The starting design was an antibody Fv, modelled against a TonB C-terminal domain-containing protein from Solidesulfovibrio.

Target sequence: MGVYDAEVVDIPPKIVSRELPQYPPNARRLHLEGTVLVSMVIDIQGKPRHCTIRKAVPEGVFEESALAAANSYRFVPGKVGGQDVATLVVVPFHFTMTN

Starting design: VH: QVQLQESGPGLVKPSETLSLTCTVSGYSITRSGEWNWIRQPFGKGLEWMGYIDDDGNTNFNPSLKNRVTISRDTSKNQFSLKLSSVTAADTAVYYCARSTFFITMNYWGQGTTVTVSS VL: DIQMTQSPSSLSASVGDRVTITCRASQDVFLNLNWYQQKPGKAPKLLIYYAEILLSGVPSRFSGSGSGTDYTFTISSLQPEDIATYFCQQDRNGLSTFGGGTKLEIK

Computed backbone of the complex, before any changes:
């Protein structure tokens, strides 16, 4: 499958819809905050595929919630030369205690 | 391939408004992206000035807040910077650059020098 | 407003040396930390985004690491073409701030 890196596509993918990640109850109780970077391939239908953890800080806290949210994203696919292409991207998920 | 090119007067008198245009080719400025202005005084560091995004929303460096305007002309595929009430401190190389949700500023113009002098 | 403190401001090293540059943010930037290379008379060139992800075509001797407020950029074995000024940049909340830069020279 031909997959383009995000930096080389002519038109990058655009988020159409998503569900917000659920804050893990234990993390909320302990006032833990963090960031998860999720790697995914956005296919030519705009669906995320092969969602994997690229990095989590802290480890072992937010990954499951981030992956669930990542799989809920839908996109307009990226384009090269006017054609829809699969695009490899990294999407951050931030877990902060605001408001 | 996305290309950005700055244009505008190289010399501006103190107290006047600096006005620059960035022409974008190979990519529509109404597609996903943030269209940034960055400046660099000679021999010094980089200062982000602001952006206009693909929906036309703007965001500005708070330190420049009341002096900066960024606008776009989608029919010419251009976005523009205005900086009011300039002084010698505004003498710099001015760059335009594209960022996106996925990647920060990876496409830059070549830069244009603006001198503020009487 | 998030301030970036970059150190050292200048650095002299020999070819083959390991070079380390650091950036400290005034508050957590949640991995929204990028590294640029700028050669004299040229626009900055993005090397690393999200603290550790190399752009395609960037040599593997470049790396980034860190989290929270403290981030590090490393050249594992300095090459002559790496002479440049290096900048960190945070973009956590849509407001970008650059570090002051590190001018790298060959001894």
């Amino acid at each position: 499958m031909g997959v383009y890196d995000a930096e080389v596509v002519d038109i990058p993918p655009k988020i159409v819809s998503r569900e917000l990640p659920q804050y893990p109850p234990n993390a909320r109780r302990l006032h833990l905050e963090g960031t998860v970077l999720v790697s995914m391939v956005i296919d030519i239908q705009g669906k995320p595929r092969h969602c994997t953890i690229r990095k989590a800080v802290p480890e072992g806290v937010f990954e499951e919630s981030a992956l669930a949210a990542a799989n809920s994203y839908r996109f307009v696919p990226g384009k090269v030369g006017g054609q829809d292409v699969a695009t490899l991207v990294v999407v951050p998920f931030h877990f902060t205690m605001t408001n | 391939q996305v290309q950005l090119q700055e244009s505008g007067p190289g010399l501006v008198k103190p107290s006047e408004t600096l006005s620059l245009t960035c022409t974008v080719s190979g990519y529509s400025i109404t597609r996903s992206g943030e269209w940034n202005w960055i400046r660099q005084p000679f021999g010094k560091g980089l200062e982000w000035m602001g952006y206009i995004d693909d929906d036309g929303n703007t965001n500005f460096n708070p330190s420049l807040k009341n002096r900066v305007t960024i606008s776009r002309d989608t029919s010419k595929n251009q976005f523009s910077l205005k900086l009011s009430s300039v002084t010698a401190a505004d003498t710099a190389v001015y760059y335009c650059a594209r960022s996106t949700f996925f990647i920060t500023m990876n496409y830059w113009g070549q830069g244009t020098t603006v001198t503020v002098s009487s | 407003d998030i301030q970036m403190t970059q150190s050292p401001s200048s650095l002299s090293a020999s070819v083959g040396d390991r070079v380390t540059i650091t950036c400290r943010a005034s508050q957590d930037v949640f991995l929204n930390l990028n590294w640029y290379q700028q050669k004299p008379g040229k626009a900055p060139k993005l090397l690393i985004y999200y603290a550790e992800i190399l752009l395609s075509g960037v040599p593997s001797r470049f790396s980034g690491s860190g989290s929270g407020t403290d981030y590090t950029f490393t050249i594992s074995s300095l090459q002559p073409e790496d002479i440049a000024t290096y900048f960190c940049q945070q973009d956590r909340n849509g407001l970008s701030t650059f570090g002051g830069g590190t001018k790298l020279e060959i001894k």

Numbering runs sequentially along each chain, and the binder's residues are labelled VH or VL. All structures and binding outcomes here came from prediction, and none was measured.

In CDR-H3, VH F101 and F102 covered a hydrophobic patch formed by target P13, I15, F75, V89 and V91, while VH Y27 lay along the target's D10–P12 loop. VL L31, Y50 and I53 rested on the target's strands around L37, V57 and V90, and VL E52 formed a salt bridge with target K55.

## VH F101Y

The VH F101Y variant was predicted to bind about as well as the starting design. Tyrosine lay against target I15 and V91 just as phenylalanine had, so the hydroxyl apparently added little. The start remained the working design.

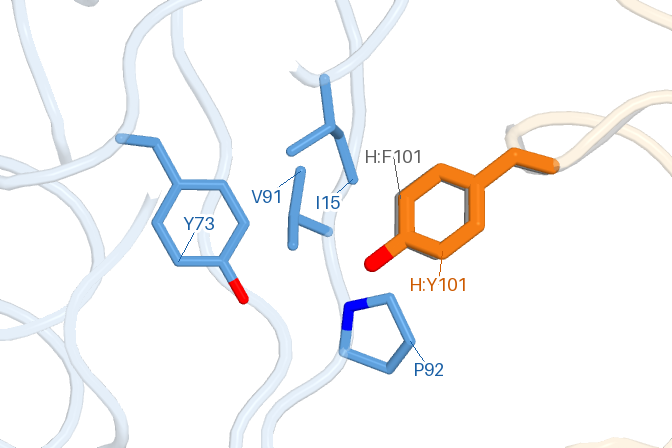
VH F101Y near target I15 and V91, with the old side chain gray, the new one orange and target residues blue. Only one of the repeated predictions is pictured each time, with dashes for its possible hydrogen bonds; the text follows the consensus of the predictions, so the two can differ.

## VH Y27V and I103E

Set against the working design, the VH Y27V and I103E variant was a weaker predicted binder. The small valine reached target I11 but lost D10 and P12. Glutamate gained a hydrogen bond to the backbone of target E7, yet brought two negative charges together. Either substitution could have been responsible, and neither was kept.

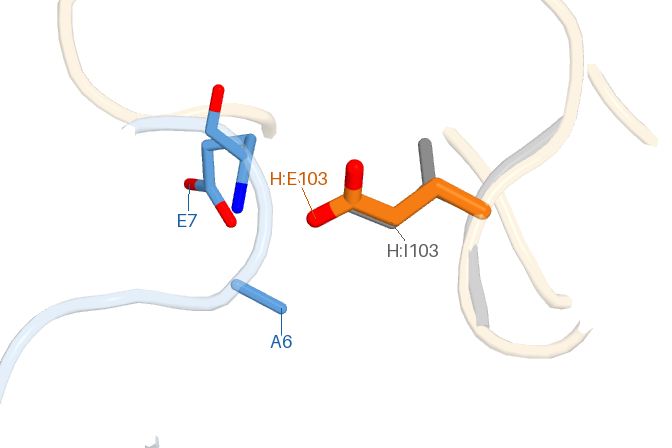
VH I103E beside target A6 and E7.

## VH F102Y and VL L55E

Together, VH F102Y and VL L55E were computed to be unfavorable for binding. The tyrosine added contact with target P12 and a hydrogen bond to the P13 backbone. The glutamate, however, sat close to target E7, and VH Y107 lost its hydrogen bond to that residue's backbone. Repulsion was a plausible cause, though not isolated, and the pair was dropped.

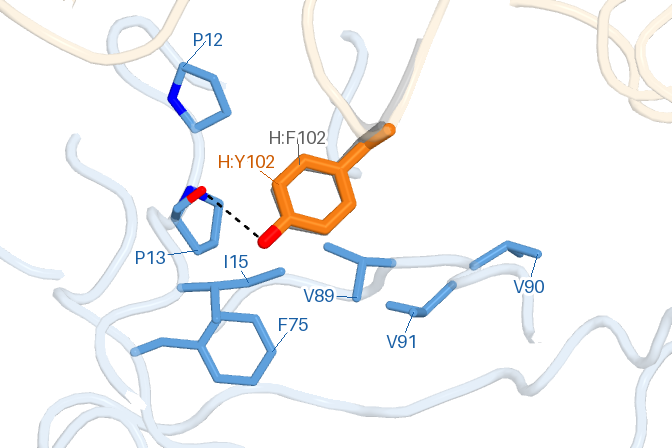
VH F102Y among target P12, P13, F75, V89 and V91.

## VL L55V

With VL L55V, predicted engagement of the target was preserved. Valine rested against target E7, which leucine had only grazed, while VH I103 lost target A6 and VL L31 lost target V57. A smaller nonpolar residue seemed acceptable, but leucine stayed.

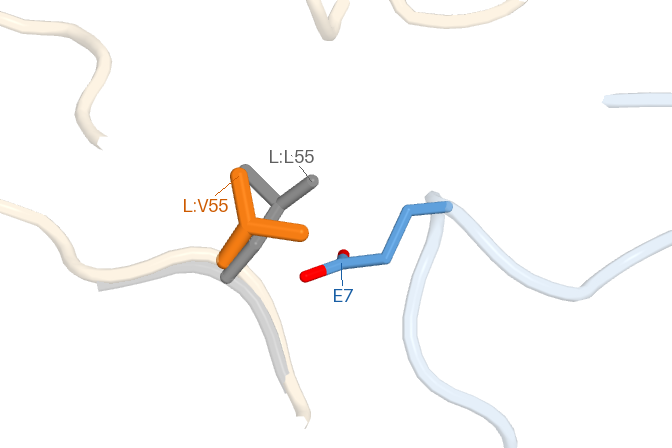
VL L55V next to target E7.

## VH I103H and VL Y50E

Here VH I103H and VL Y50E sharply lowered predicted binding. The variant could not be placed reliably on the target, leaving no new contacts to interpret. The isoleucine had touched target A6 and E7, and the tyrosine had covered L37, V90 and P92. A charge would probably suit that nonpolar patch poorly, but the histidine may also have mattered. Both were discarded.

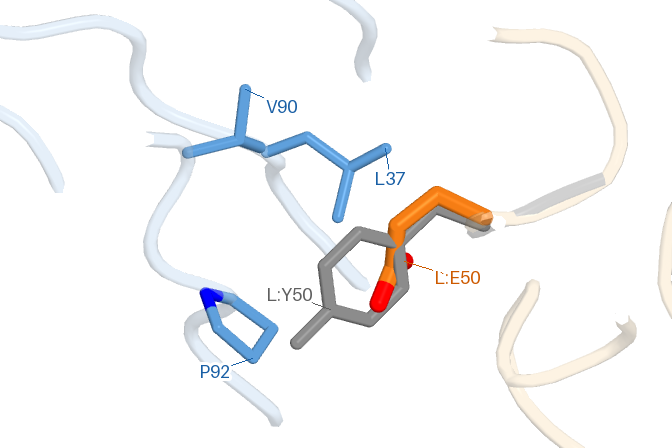
VL Y50E, laid onto the earlier design's pose, with target L37, V90 and P92.

## VH N106S

The VH N106S variant probably bound about equally, according to the prediction. Asparagine had only brushed target E7, and serine made no lasting contact, which suggested a peripheral position. The working design was unchanged.

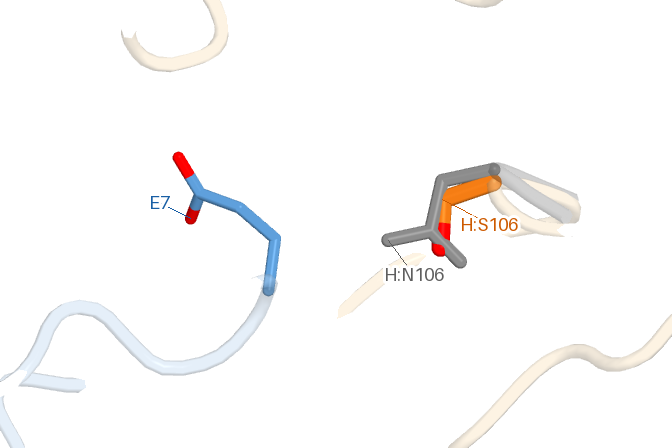
VH N106S near target E7.

## VH R31G

The VH R31G variant was modelled as equivalent in binding to the working design. Arginine had leaned on target I11, and glycine gave up that contact at no evident cost. The substitution was not adopted.

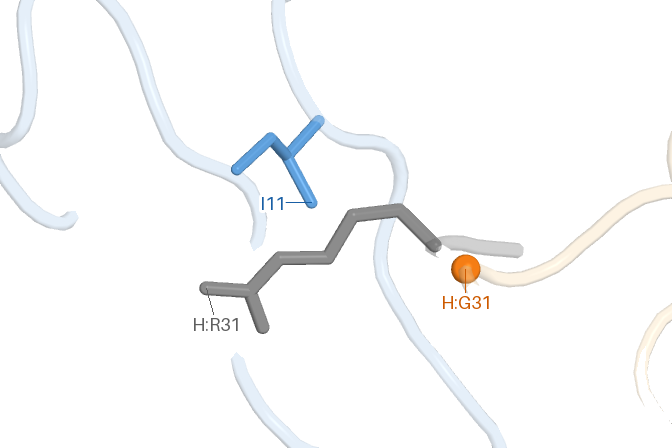
VH R31G beside target I11.

## VL F30R

VL F30R was predicted to be favorable for binding. Both side chains packed against target T96, so the contacts did not explain the gain, although a positive charge may have suited the neighborhood of target E33. This variant became the working design.

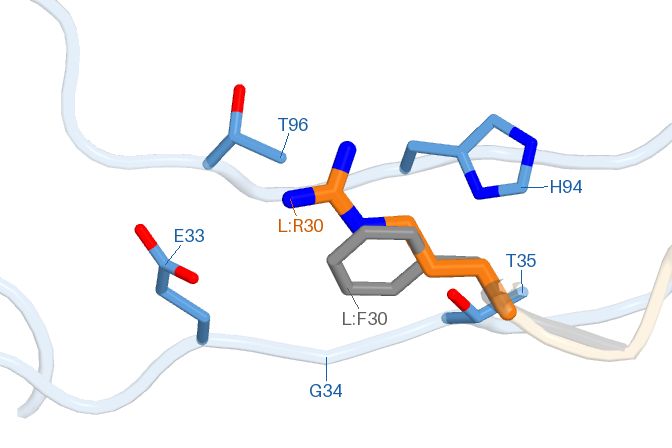
VL F30R with target E33, H94 and T96.

## VL L55N

With VL L55N, engagement was expected to be severely impaired. Leucine lay against target E7 in the working design, whereas the asparagine variant found no dependable pose. Taken with the valine and glutamate variants, this suggested a need for a nonpolar side chain. Leucine was retained.

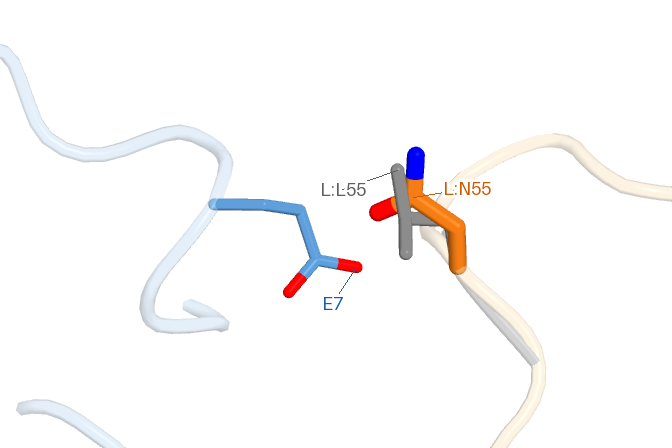
VL L55N, overlaid on the earlier design's pose, near target E7.

## VH F101L and VL R30F

Combining VH F101L with VL R30F lowered computed binding. Leucine kept target I15 but no longer reached V91, and the restored phenylalanine still touched target T96. Undoing the helpful arginine could have accounted for the decline, so leucine's effect remained uncertain. Neither was carried forward.

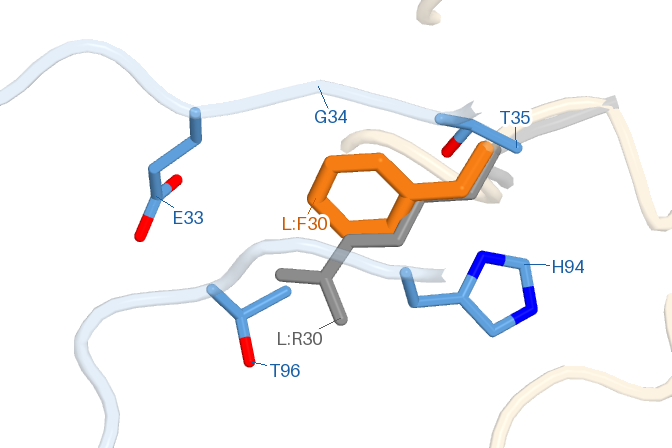
VL R30F with target E33, H94 and T96.

## VL L31F

The VL L31F variant was predicted to bind far worse. The ring kept leucine's contacts with target L37, K55 and V57 and added T35. Elsewhere, VH gained contacts with target P12 and K14, while VL S67 lost target V57. Perhaps the extra bulk shifted the Fv, but the contacts alone did not explain so large a loss. Leucine stayed.

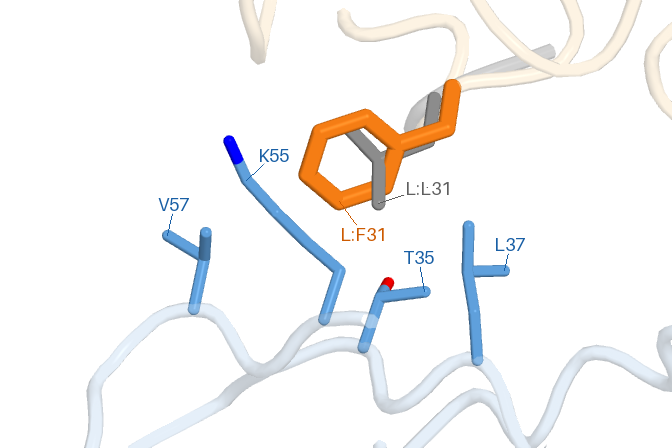
VL L31F among target T35, L37, K55 and V57.

## VH N106T

Against the working design, the VH N106T variant was an equivalent predicted binder. Threonine, like asparagine, scarcely met target E7, again suggesting that little depended on this side chain. It was not taken up.

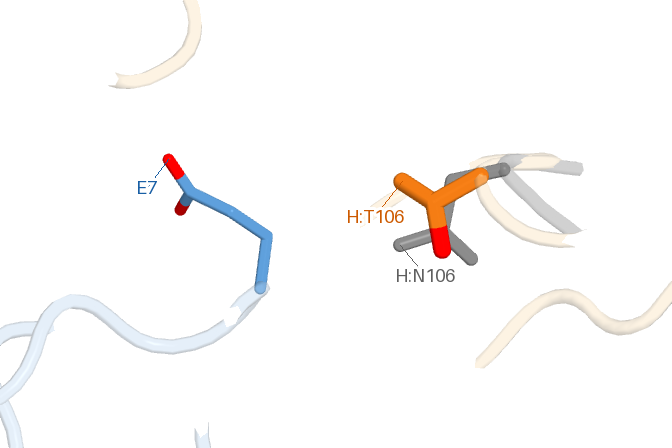
VH N106T near target E7.

## VH T104P

VH T104P was computed to favor binding. Neither residue made steady contact with the target, so any explanation had to be indirect. Proline restricts the backbone and may have steadied CDR-H3 just after the binding residues VH F101, F102 and I103. It joined the working design.

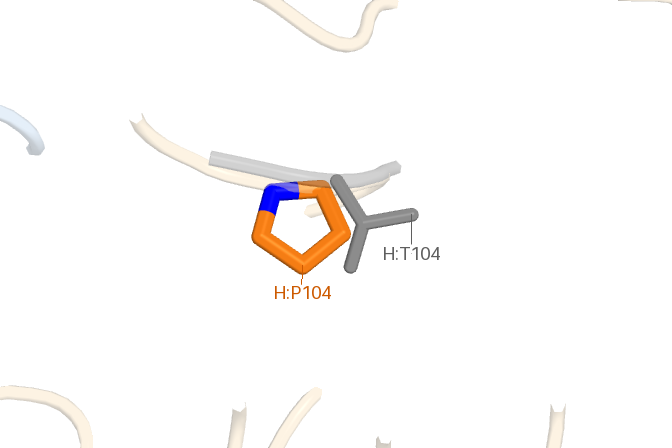
VH T104P, with no target residue close enough to be drawn.

## VH I103V and VL R30Y

When the binder took on VH I103V and VL R30Y, its modelled engagement was impaired. Valine kept target A6 and E7, and tyrosine packed against target H94 and T96, which arginine now only skimmed. Losing the positive charge may again have hurt, although valine's share was unknown. Both were set aside.

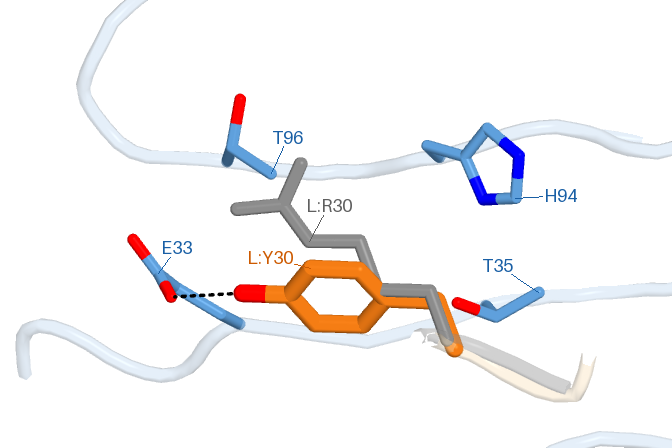
VL R30Y with target E33, T35, H94 and T96.

## VL E52D and R92Y

Here VL E52D and R92Y raised predicted binding. The shorter aspartate kept the salt bridges glutamate had been making with target R54 and K55, while tyrosine reached target H94 from a position that had lacked steady contact. VL R30 gained a salt bridge with target E33, and the VL G66 backbone a hydrogen bond with target K55, though VL S56 lost its bond to target D5. The credit could not be divided, and both entered the working design.

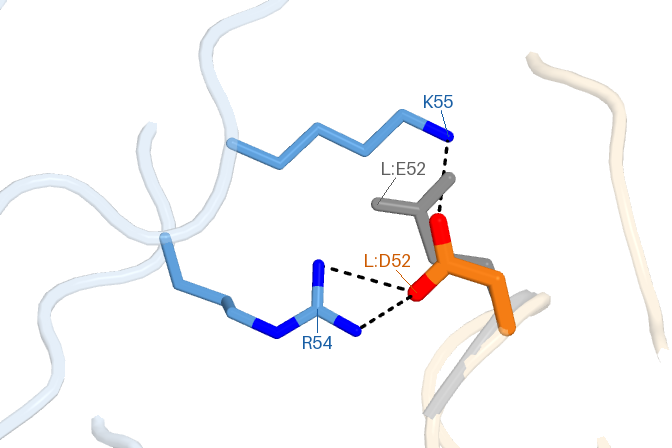
VL E52D facing target R54 and K55.

## VH F102Y

The variant with VH F102Y alone was predicted to bind about as well as the working design. Tyrosine again added target P12 and a hydrogen bond to the P13 backbone, but lost F75, and VH F101 lost target V91. These and other small shifts apparently balanced, pointing toward VL L55E as the likelier problem in the earlier pair. Phenylalanine stayed.

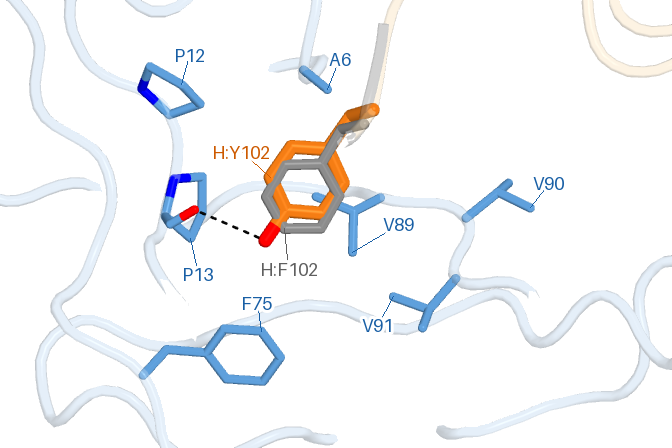
VH F102Y among target P12, P13, F75 and V89.

## VH R31Y and Y107H

Set against the working design, the VH R31Y and Y107H variant was a stronger predicted binder. The new tyrosine packed on target I11, as arginine had, while histidine gave up the hydrogen bond to the target's E7 backbone. An aromatic ring may have suited the isoleucine better, but the contacts offered no clear explanation and neither substitution was tested alone. Both were kept.

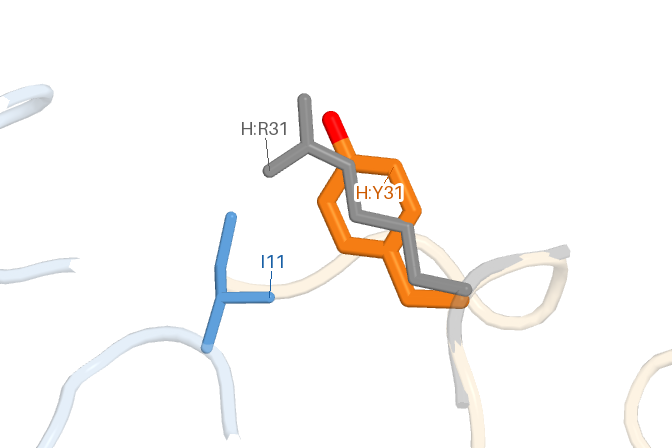
VH R31Y beside target I11.

## The resulting design

That last variant was the best overall, with a confidently modelled interface and far better predicted binding than the start. It carried VH R31Y, T104P and Y107H, and VL F30R, E52D and R92Y.

Final design: VH: QVQLQESGPGLVKPSETLSLTCTVSGYSITYSGEWNWIRQPFGKGLEWMGYIDDDGNTNFNPSLKNRVTISRDTSKNQFSLKLSSVTAADTAVYYCARSTFFIPMNHWGQGTTVTVSS VL: DIQMTQSPSSLSASVGDRVTITCRASQDVRLNLNWYQQKPGKAPKLLIYYADILLSGVPSRFSGSGSGTDYTFTISSLQPEDIATYFCQQDYNGLSTFGGGTKLEIK

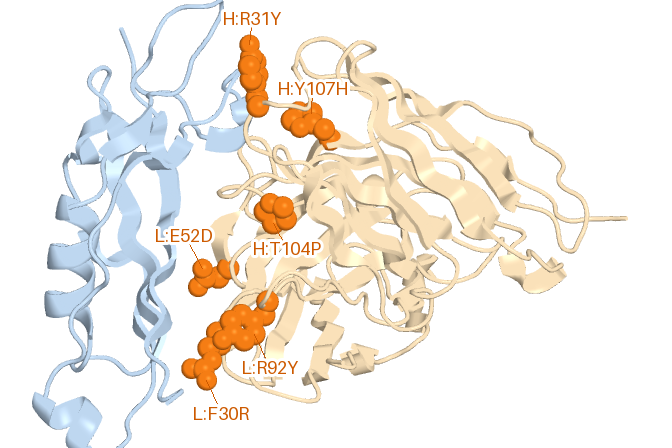
The final complex, with the target pale blue, the binder pale orange and the side chains that differ from the start as orange spheres.

## What this target wants

The predictions favored keeping a hydrophobic center: aromatic rings at VH 101 and 102 over target P13, I15, V89 and V91, and VL Y50 and I53 around target V90. VH Y27 along the target's D10–P12 loop and VH I103 beside target A6 and E7 completed that footprint, though they, like VL Y50, were only changed in pairs.

Around the center, the predictions favored arginine at VL 30 near target E33, and proline at VH 104. The best design also held an acidic residue at VL 52 facing target R54 and K55, and tyrosines at VL 92 and VH 31, whose individual benefits remained unproven.

They disfavored a bulky ring in place of VL L31, a polar replacement for leucine or valine at VL 55, and probably negative charge near target E7 or the L37–V90–P92 patch. Extra contacts alone did not reliably improve predicted binding.